# Mutating a minibinder against a Streptomyces Mrr domain

The starting design was a 63-residue minibinder directed at a Streptomyces protein containing a type IV restriction endonuclease Mrr domain.

Target sequence: MTRSAERTPTDPKWRVYEKAVAEYVRQLDPGVTVEHDQRLPGLLSGRPRQIDVLVRGKLAGETILIVWECKDYARAVGLGTVEEFISKLVDVGANKGVLIASCGFTEAAIRRLENTAQPRVNAYMFRVGPPPPKARYEDLDDWLD

Starting binder: MELEELFYREIKLKDTTITIRLYKDGNSYLLEVIIRDDDNDIIKKIVITWFFSEFGWFFIFKI

Backbone model:
Amino acid sequence: MTRSAERTPTDPKWRVYEKAVAEYVRQLDPGVTVEHDQRLPGLLSGRPRQIDVLVRGKLAGETILIVWECKDYARAVGLGTVEEFISKLVDVGANKGVLIASCGFTEAAIRRLENTAQPRVNAYMFRVGPPPPKARYEDLDDWLD
Amino acid sequence: MELEELFYREIKLKDTTITIRLYKDGNSYLLEVIIRDDDNDIIKKIVITWFFSEFGWFFIFKI
């Protein structure tokens, strides 16, 4: 998978995806700092590590780092990608990770994430989709029956 | 900033209670489905989110 735009100066699809995720993250908690495309020092590797969306906040006076990684892949995110992400989280000292994929995750990837205790990683599907139903609230009952 | 509840329904079954809530939070619409057992302990929580970004609508859910 490539992350580069080959022909136009407009943002490539993958960068639009990252910006949409960053916009979403910013609305979740107005009290934290949310930054797109940041660098953190690799505490174990000694090399700067690129972070798609970095969340920085305070809990009881202590700084909390949550690192979000976006995968706008044409296929499900696999085990290797999950393991690379977990290793990056450890390298930068992140308290929690969030892995975002447009086409989901393989069964092995999901199992790996579920069985990882430190740092804990949550995974989400995040993709272009239809707007919510336009019907009145009462019409939603038809869906639930 | 406050959540706006748009829809709420509770469905009681023999051994379970299902709570369904739709609410708005900023630019997002969230459908929350919570399944509880006899002791009112949560056994399943599903959240589906529609997010309106400057790039259009996105569909989000936890794996």

The binder's fifth strand paired with the target strand running through A123, M125 and R127. Binder F51, F55 and F58 lay against the target helix spanning V16 to Q27, while Y29, W50 and W57 met the target's proline-rich loop. On the binder's first strand, F7 and R9 reached the target's C-terminal region. All structures and effects on binding described here were computed, not measured.

## 1. F51N and E54D

The binder mutations F51N and E54D were together predicted to impair binding severely. F51 had rested against target E23, Y24 and Q27, and E54 had made a backbone hydrogen bond to E23 despite their like charges. The variant could not be placed reliably on the target, so its contacts were unknown and neither mutation could be singled out.

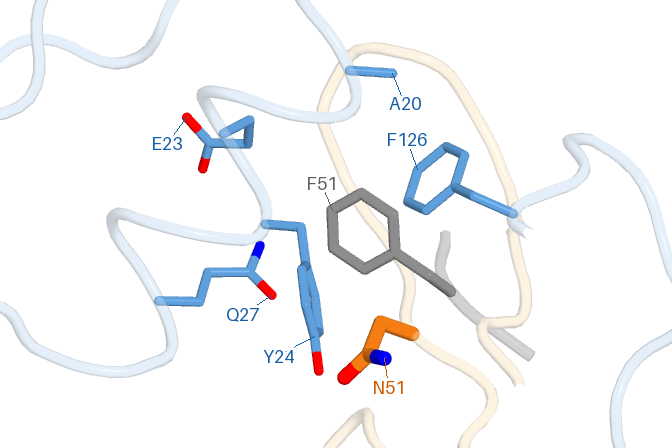
F51N is shown near target E23, Y24 and Q27, with the old side chain in gray, the new one in orange and target residues in blue. Only one of the repeated predictions is pictured each time, with dashes for its possible hydrogen bonds; only those that persist from model to model count as bonds in the text.

## 2. F7L

F7L left predicted binding unchanged. The phenylalanine had touched target Y137, L140, D141 and L144, whereas the smaller leucine reached only L144. The ring's wider coverage apparently contributed little.

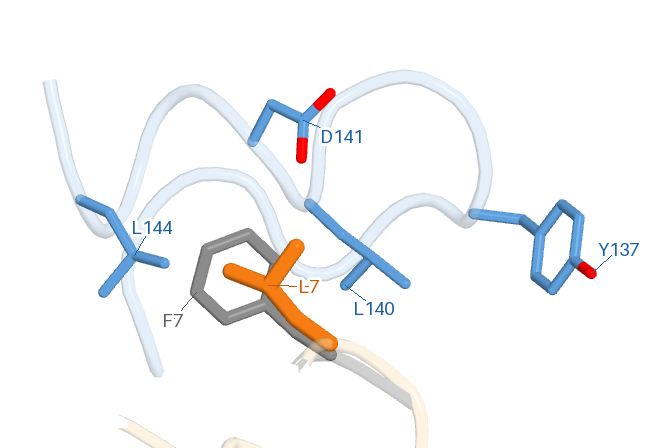
F7L is shown with target Y137, L140, D141 and L144.

## 3. F7Y

With F7Y, predicted affinity again stayed about level. Tyrosine kept the ring's contacts and added a hydrogen bond to target D141. Such a bond may gain little when it merely replaces bonds to water. F7 was retained.

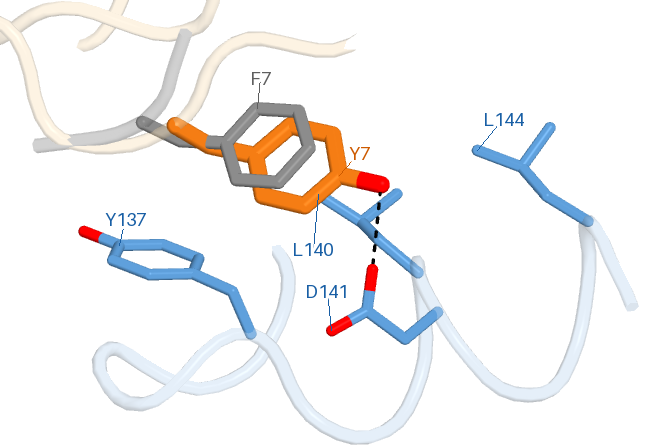
F7Y is shown beside target D141, with Y137, L140 and L144.

## 4. F51T

The F51T variant was predicted to bind far more weakly. Threonine still touched target Y24 and formed a hydrogen bond to Q27, but no longer reached E23. Elsewhere, binder S28 lost its hydrogen bond to Q27, and F59 gained contact with target M125. A short polar side chain probably could not replace the broad ring against the helix.

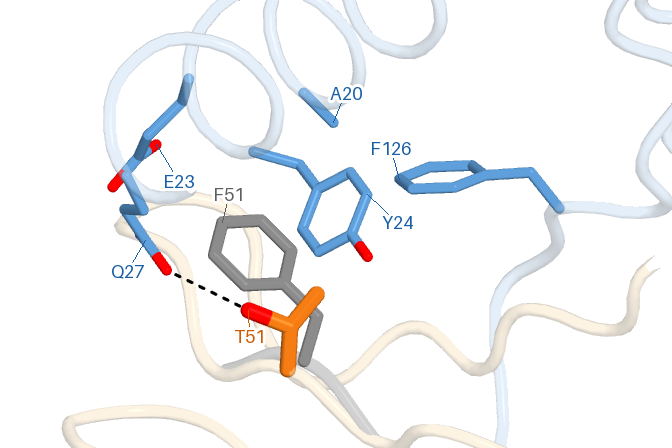
F51T is shown with target E23, Y24 and Q27.

## 5. L22Y

L22Y was predicted to improve binding. On the binder's second strand, leucine had only grazed target L140. Tyrosine lay against target P133 and A135 and hydrogen-bonded to the P133 backbone. Its greater reach and its hydroxyl seemed to suit this loop, where prolines offer both nonpolar rings and backbone carbonyls. This variant became the best design so far.

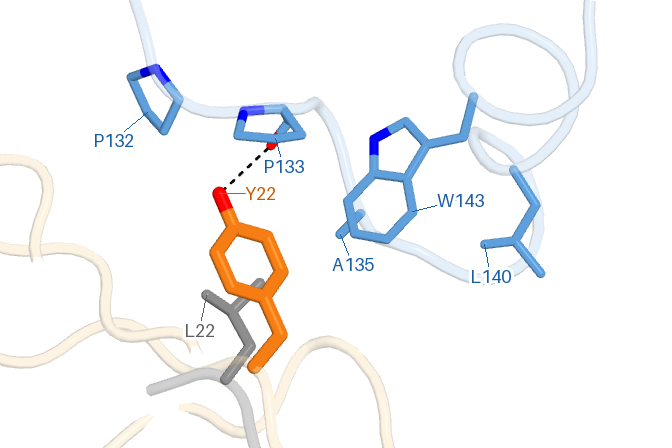
L22Y is shown with target P132, P133, A135 and L140.

## 6. I60N and F61Y

Combining I60N with F61Y made no appreciable difference to predicted binding. Asparagine kept isoleucine's contacts with target Y24 and F126 but lost Y124. Tyrosine, like phenylalanine, touched target M125 and paired with its backbone. That pairing needs no particular side chain, which may explain the tolerance. Neither mutation was kept.

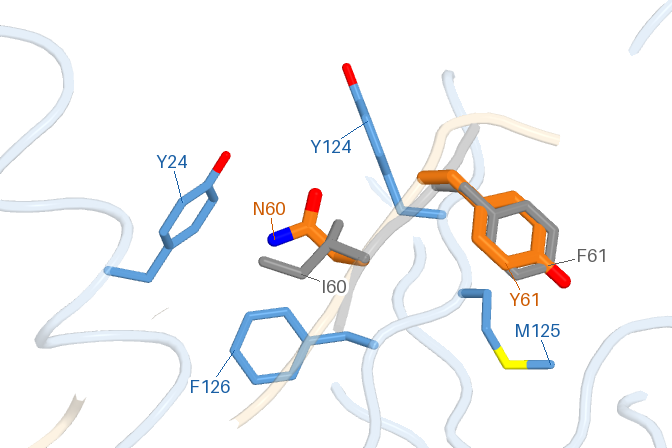
I60N and F61Y are shown with target Y24, Y124, M125 and F126.

## 7. L6V

The L6V variant matched the best design so far in silico. Both leucine and the shorter valine touched target A135 from the binder's first strand, so the extra carbon appeared dispensable. L6 stayed.

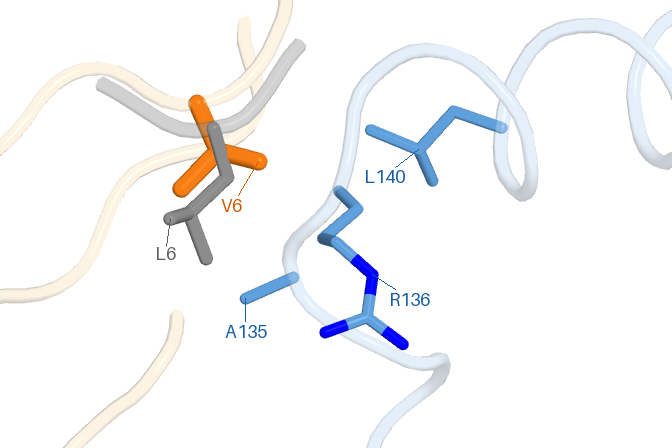
L6V is shown near target A135, R136 and L140.

## 8. F59I and I63Q

The double mutation F59I and I63Q outperformed the best design so far in silico. Isoleucine at binder position 59 preserved the backbone pairing with target R127 and added contacts with G129 and P130. At the binder's C-terminus, glutamine gave up target I110 but gained M125 and a hydrogen bond to the F105 backbone, while staying paired with A123.

A β-branched residue suits a strand, and an amide can satisfy an exposed backbone group, so either mutation could have helped. Both were carried forward with L22Y.

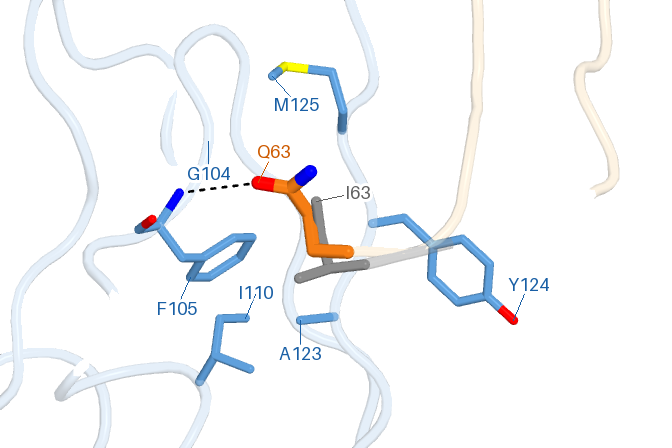
I63Q is shown with target F105, I110, A123, Y124 and M125.

## 9. W57E

Predicted affinity was lower with W57E. Tryptophan had covered target P130, P131 and P132 and paired with the G129 backbone, whereas glutamate only brushed R127, V128 and G129. Binder E54 and I59 also lost contacts, and new ones from W50, F52 and F55 did not make up the difference. A flexible, charged side chain was probably a poor substitute for an indole against prolines.

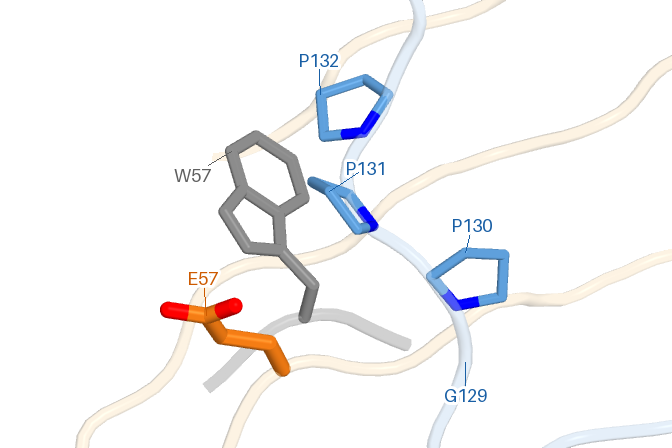
W57E is shown with target G129, P130, P131 and P132.

## 10. F7L and W50F

Predicted binding was unchanged when F7L was combined with W50F. In the best design so far, F7 had no persistent target contact, and leucine there picked up L140. Phenylalanine at position 50 met target P132 and P133 as tryptophan had, suggesting that a smaller ring sufficed. Neither mutation was adopted.

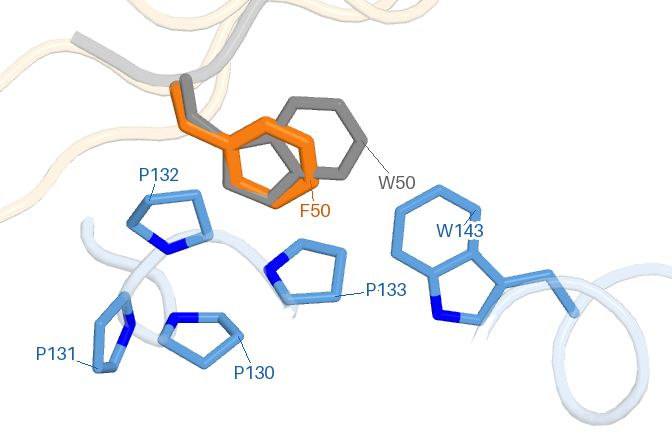
W50F is shown near target P131, P132 and P133.

## 11. R9L and I11K

R9L with I11K had little effect on predicted affinity. Binder R9 had formed salt bridges with target D141 and D145 in the starting design, but by now neither it nor I11 held a stable contact. Both replacements touched target L144, with no evident benefit, and were set aside.

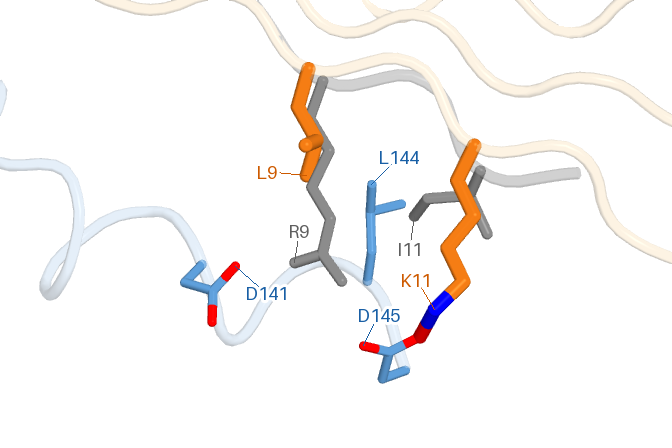
R9L and I11K are shown with target D141, L144 and D145.

## 12. R9L

R9L alone was also neutral in silico. Neither arginine nor leucine engaged the target consistently, which suggested that this part of the binder's first strand was peripheral. R9 remained.

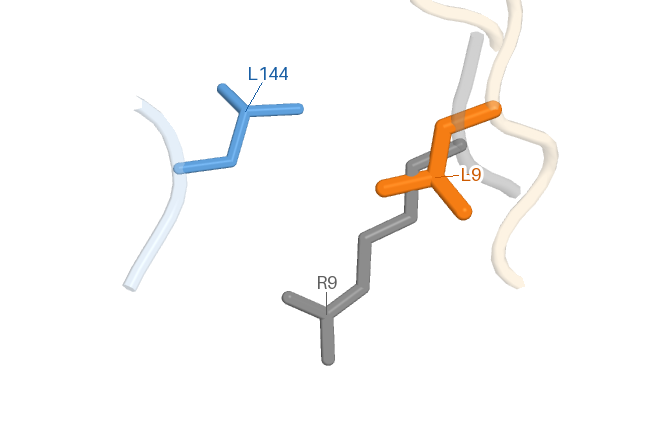
R9L is shown with target L144.

## 13. F51V and Q63Y

Predicted binding was sharply reduced by F51V together with Q63Y. Valine kept only target Y24 from the former helix contacts, and binder W57 lost touch with target P130. Tyrosine retained glutamine's interactions and added target G104 and I110. Given the result for F51T, the missing ring was the likelier cause, although Q63Y was not tested alone.

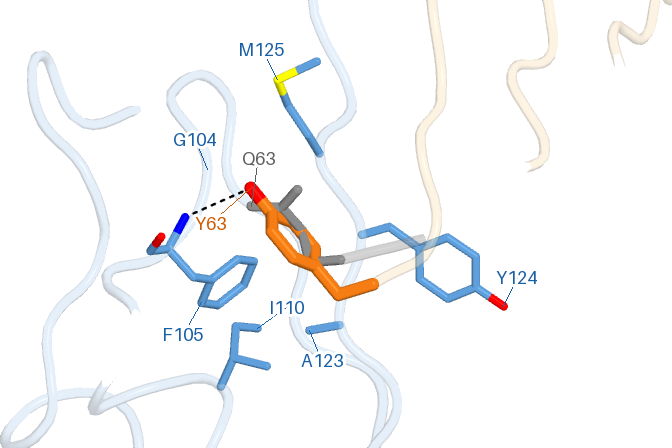
Q63Y is shown with target G104, F105, I110, A123, Y124 and M125.

## 14. V33I and W50F

The variant carrying V33I and W50F was predicted to bind about as tightly as the best design so far. Position 33, on the binder's third strand, made no lasting target contact with either side chain. Phenylalanine again preserved tryptophan's contacts with target P132 and P133. Neither change was retained.

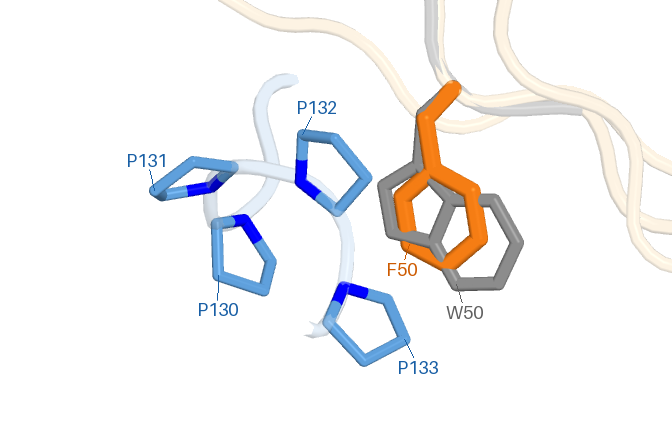
W50F is shown with target P130, P131, P132 and P133.

## 15. F51T and F52L

Paired with F52L, F51T underperformed in silico. Threonine only grazed target Q27, and position 52 traded a marginal contact with E23 for one with Q27. Binder F55 and F58 gained helix contacts, but E54 lost its hydrogen bond to target E23, F58 lost R127 and I59 lost P130.

The neighboring rings may have partly filled the space left by F51. The penalty was milder than for F51T alone, but the parent designs differed, so F52L could not be credited.

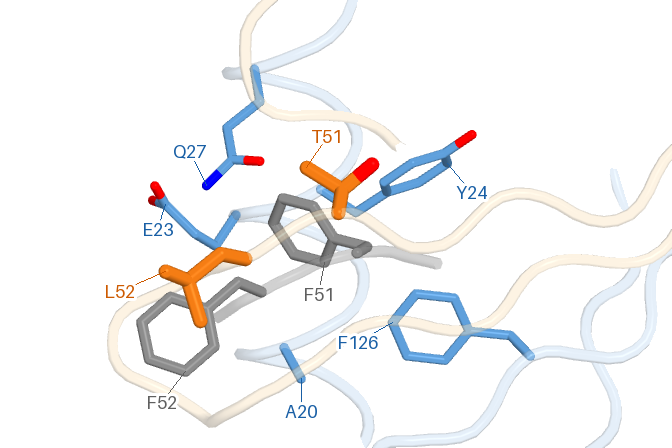
F51T and F52L are shown with target E23, Y24 and Q27.

## 16. Q63T

Q63T did not noticeably shift predicted affinity. Threonine lost glutamine's hydrogen bond to target F105 and its side-chain contacts with A123 and Y124. It still touched F105 and M125, kept the strand pairing and added a hydrogen bond to the A123 backbone. One polar contact may have stood in for another, and Q63 was kept.

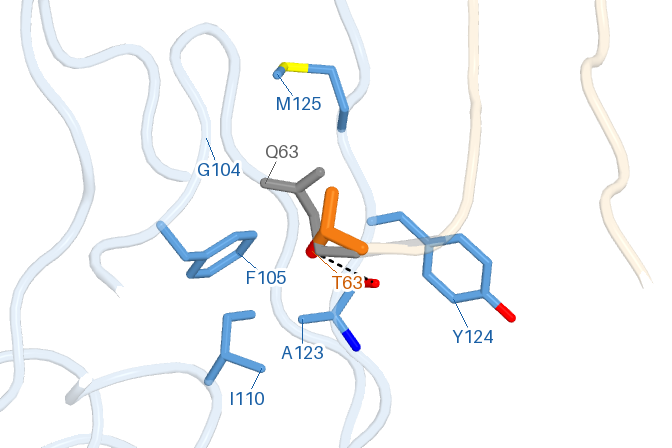
Q63T is shown with target F105, A123 and M125.

## What the target wants from a binder

The best design overall was variant 8, carrying L22Y, F59I and I63Q. Its interface was modelled with confidence, and it was predicted to bind more tightly than the starting design.

Final binder: MELEELFYREIKLKDTTITIRYYKDGNSYLLEVIIRDDDNDIIKKIVITWFFSEFGWFIIFKQ

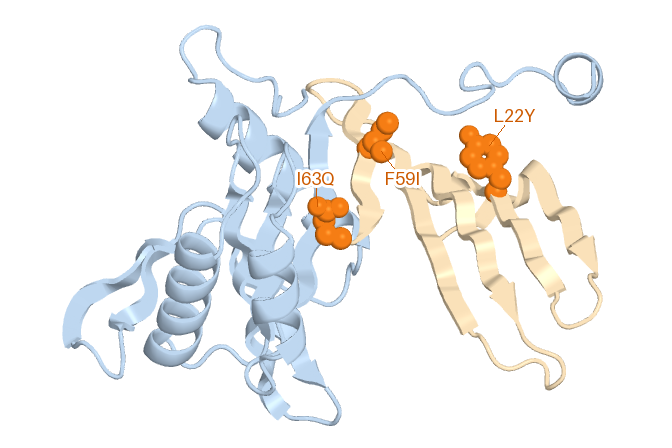
The final complex is shown with the target in pale blue, the binder in pale orange and the mutated side chains as orange spheres.

The predictions favored a binder strand paired with target A123, M125, R127 and G129, flanked by aromatic side chains. Against the target helix, binder position 51 appeared to need a large ring, since every variant with asparagine, threonine or valine there underperformed. F55 and F58 also lay against this helix but were never mutated.

Along the target's proline-rich loop, the predictions favored tryptophan at binder position 57 and tyrosine at 22, with either tryptophan or phenylalanine at 50. Isoleucine at 59 and glutamine at 63 were favored as a pair, and threonine served about as well at 63. The changes tried at binder positions 6, 7, 9, 11, 33, 60 and 61 offered no predicted gain. The main changes to avoid were shrinking F51 and replacing W57 with an acidic side chain.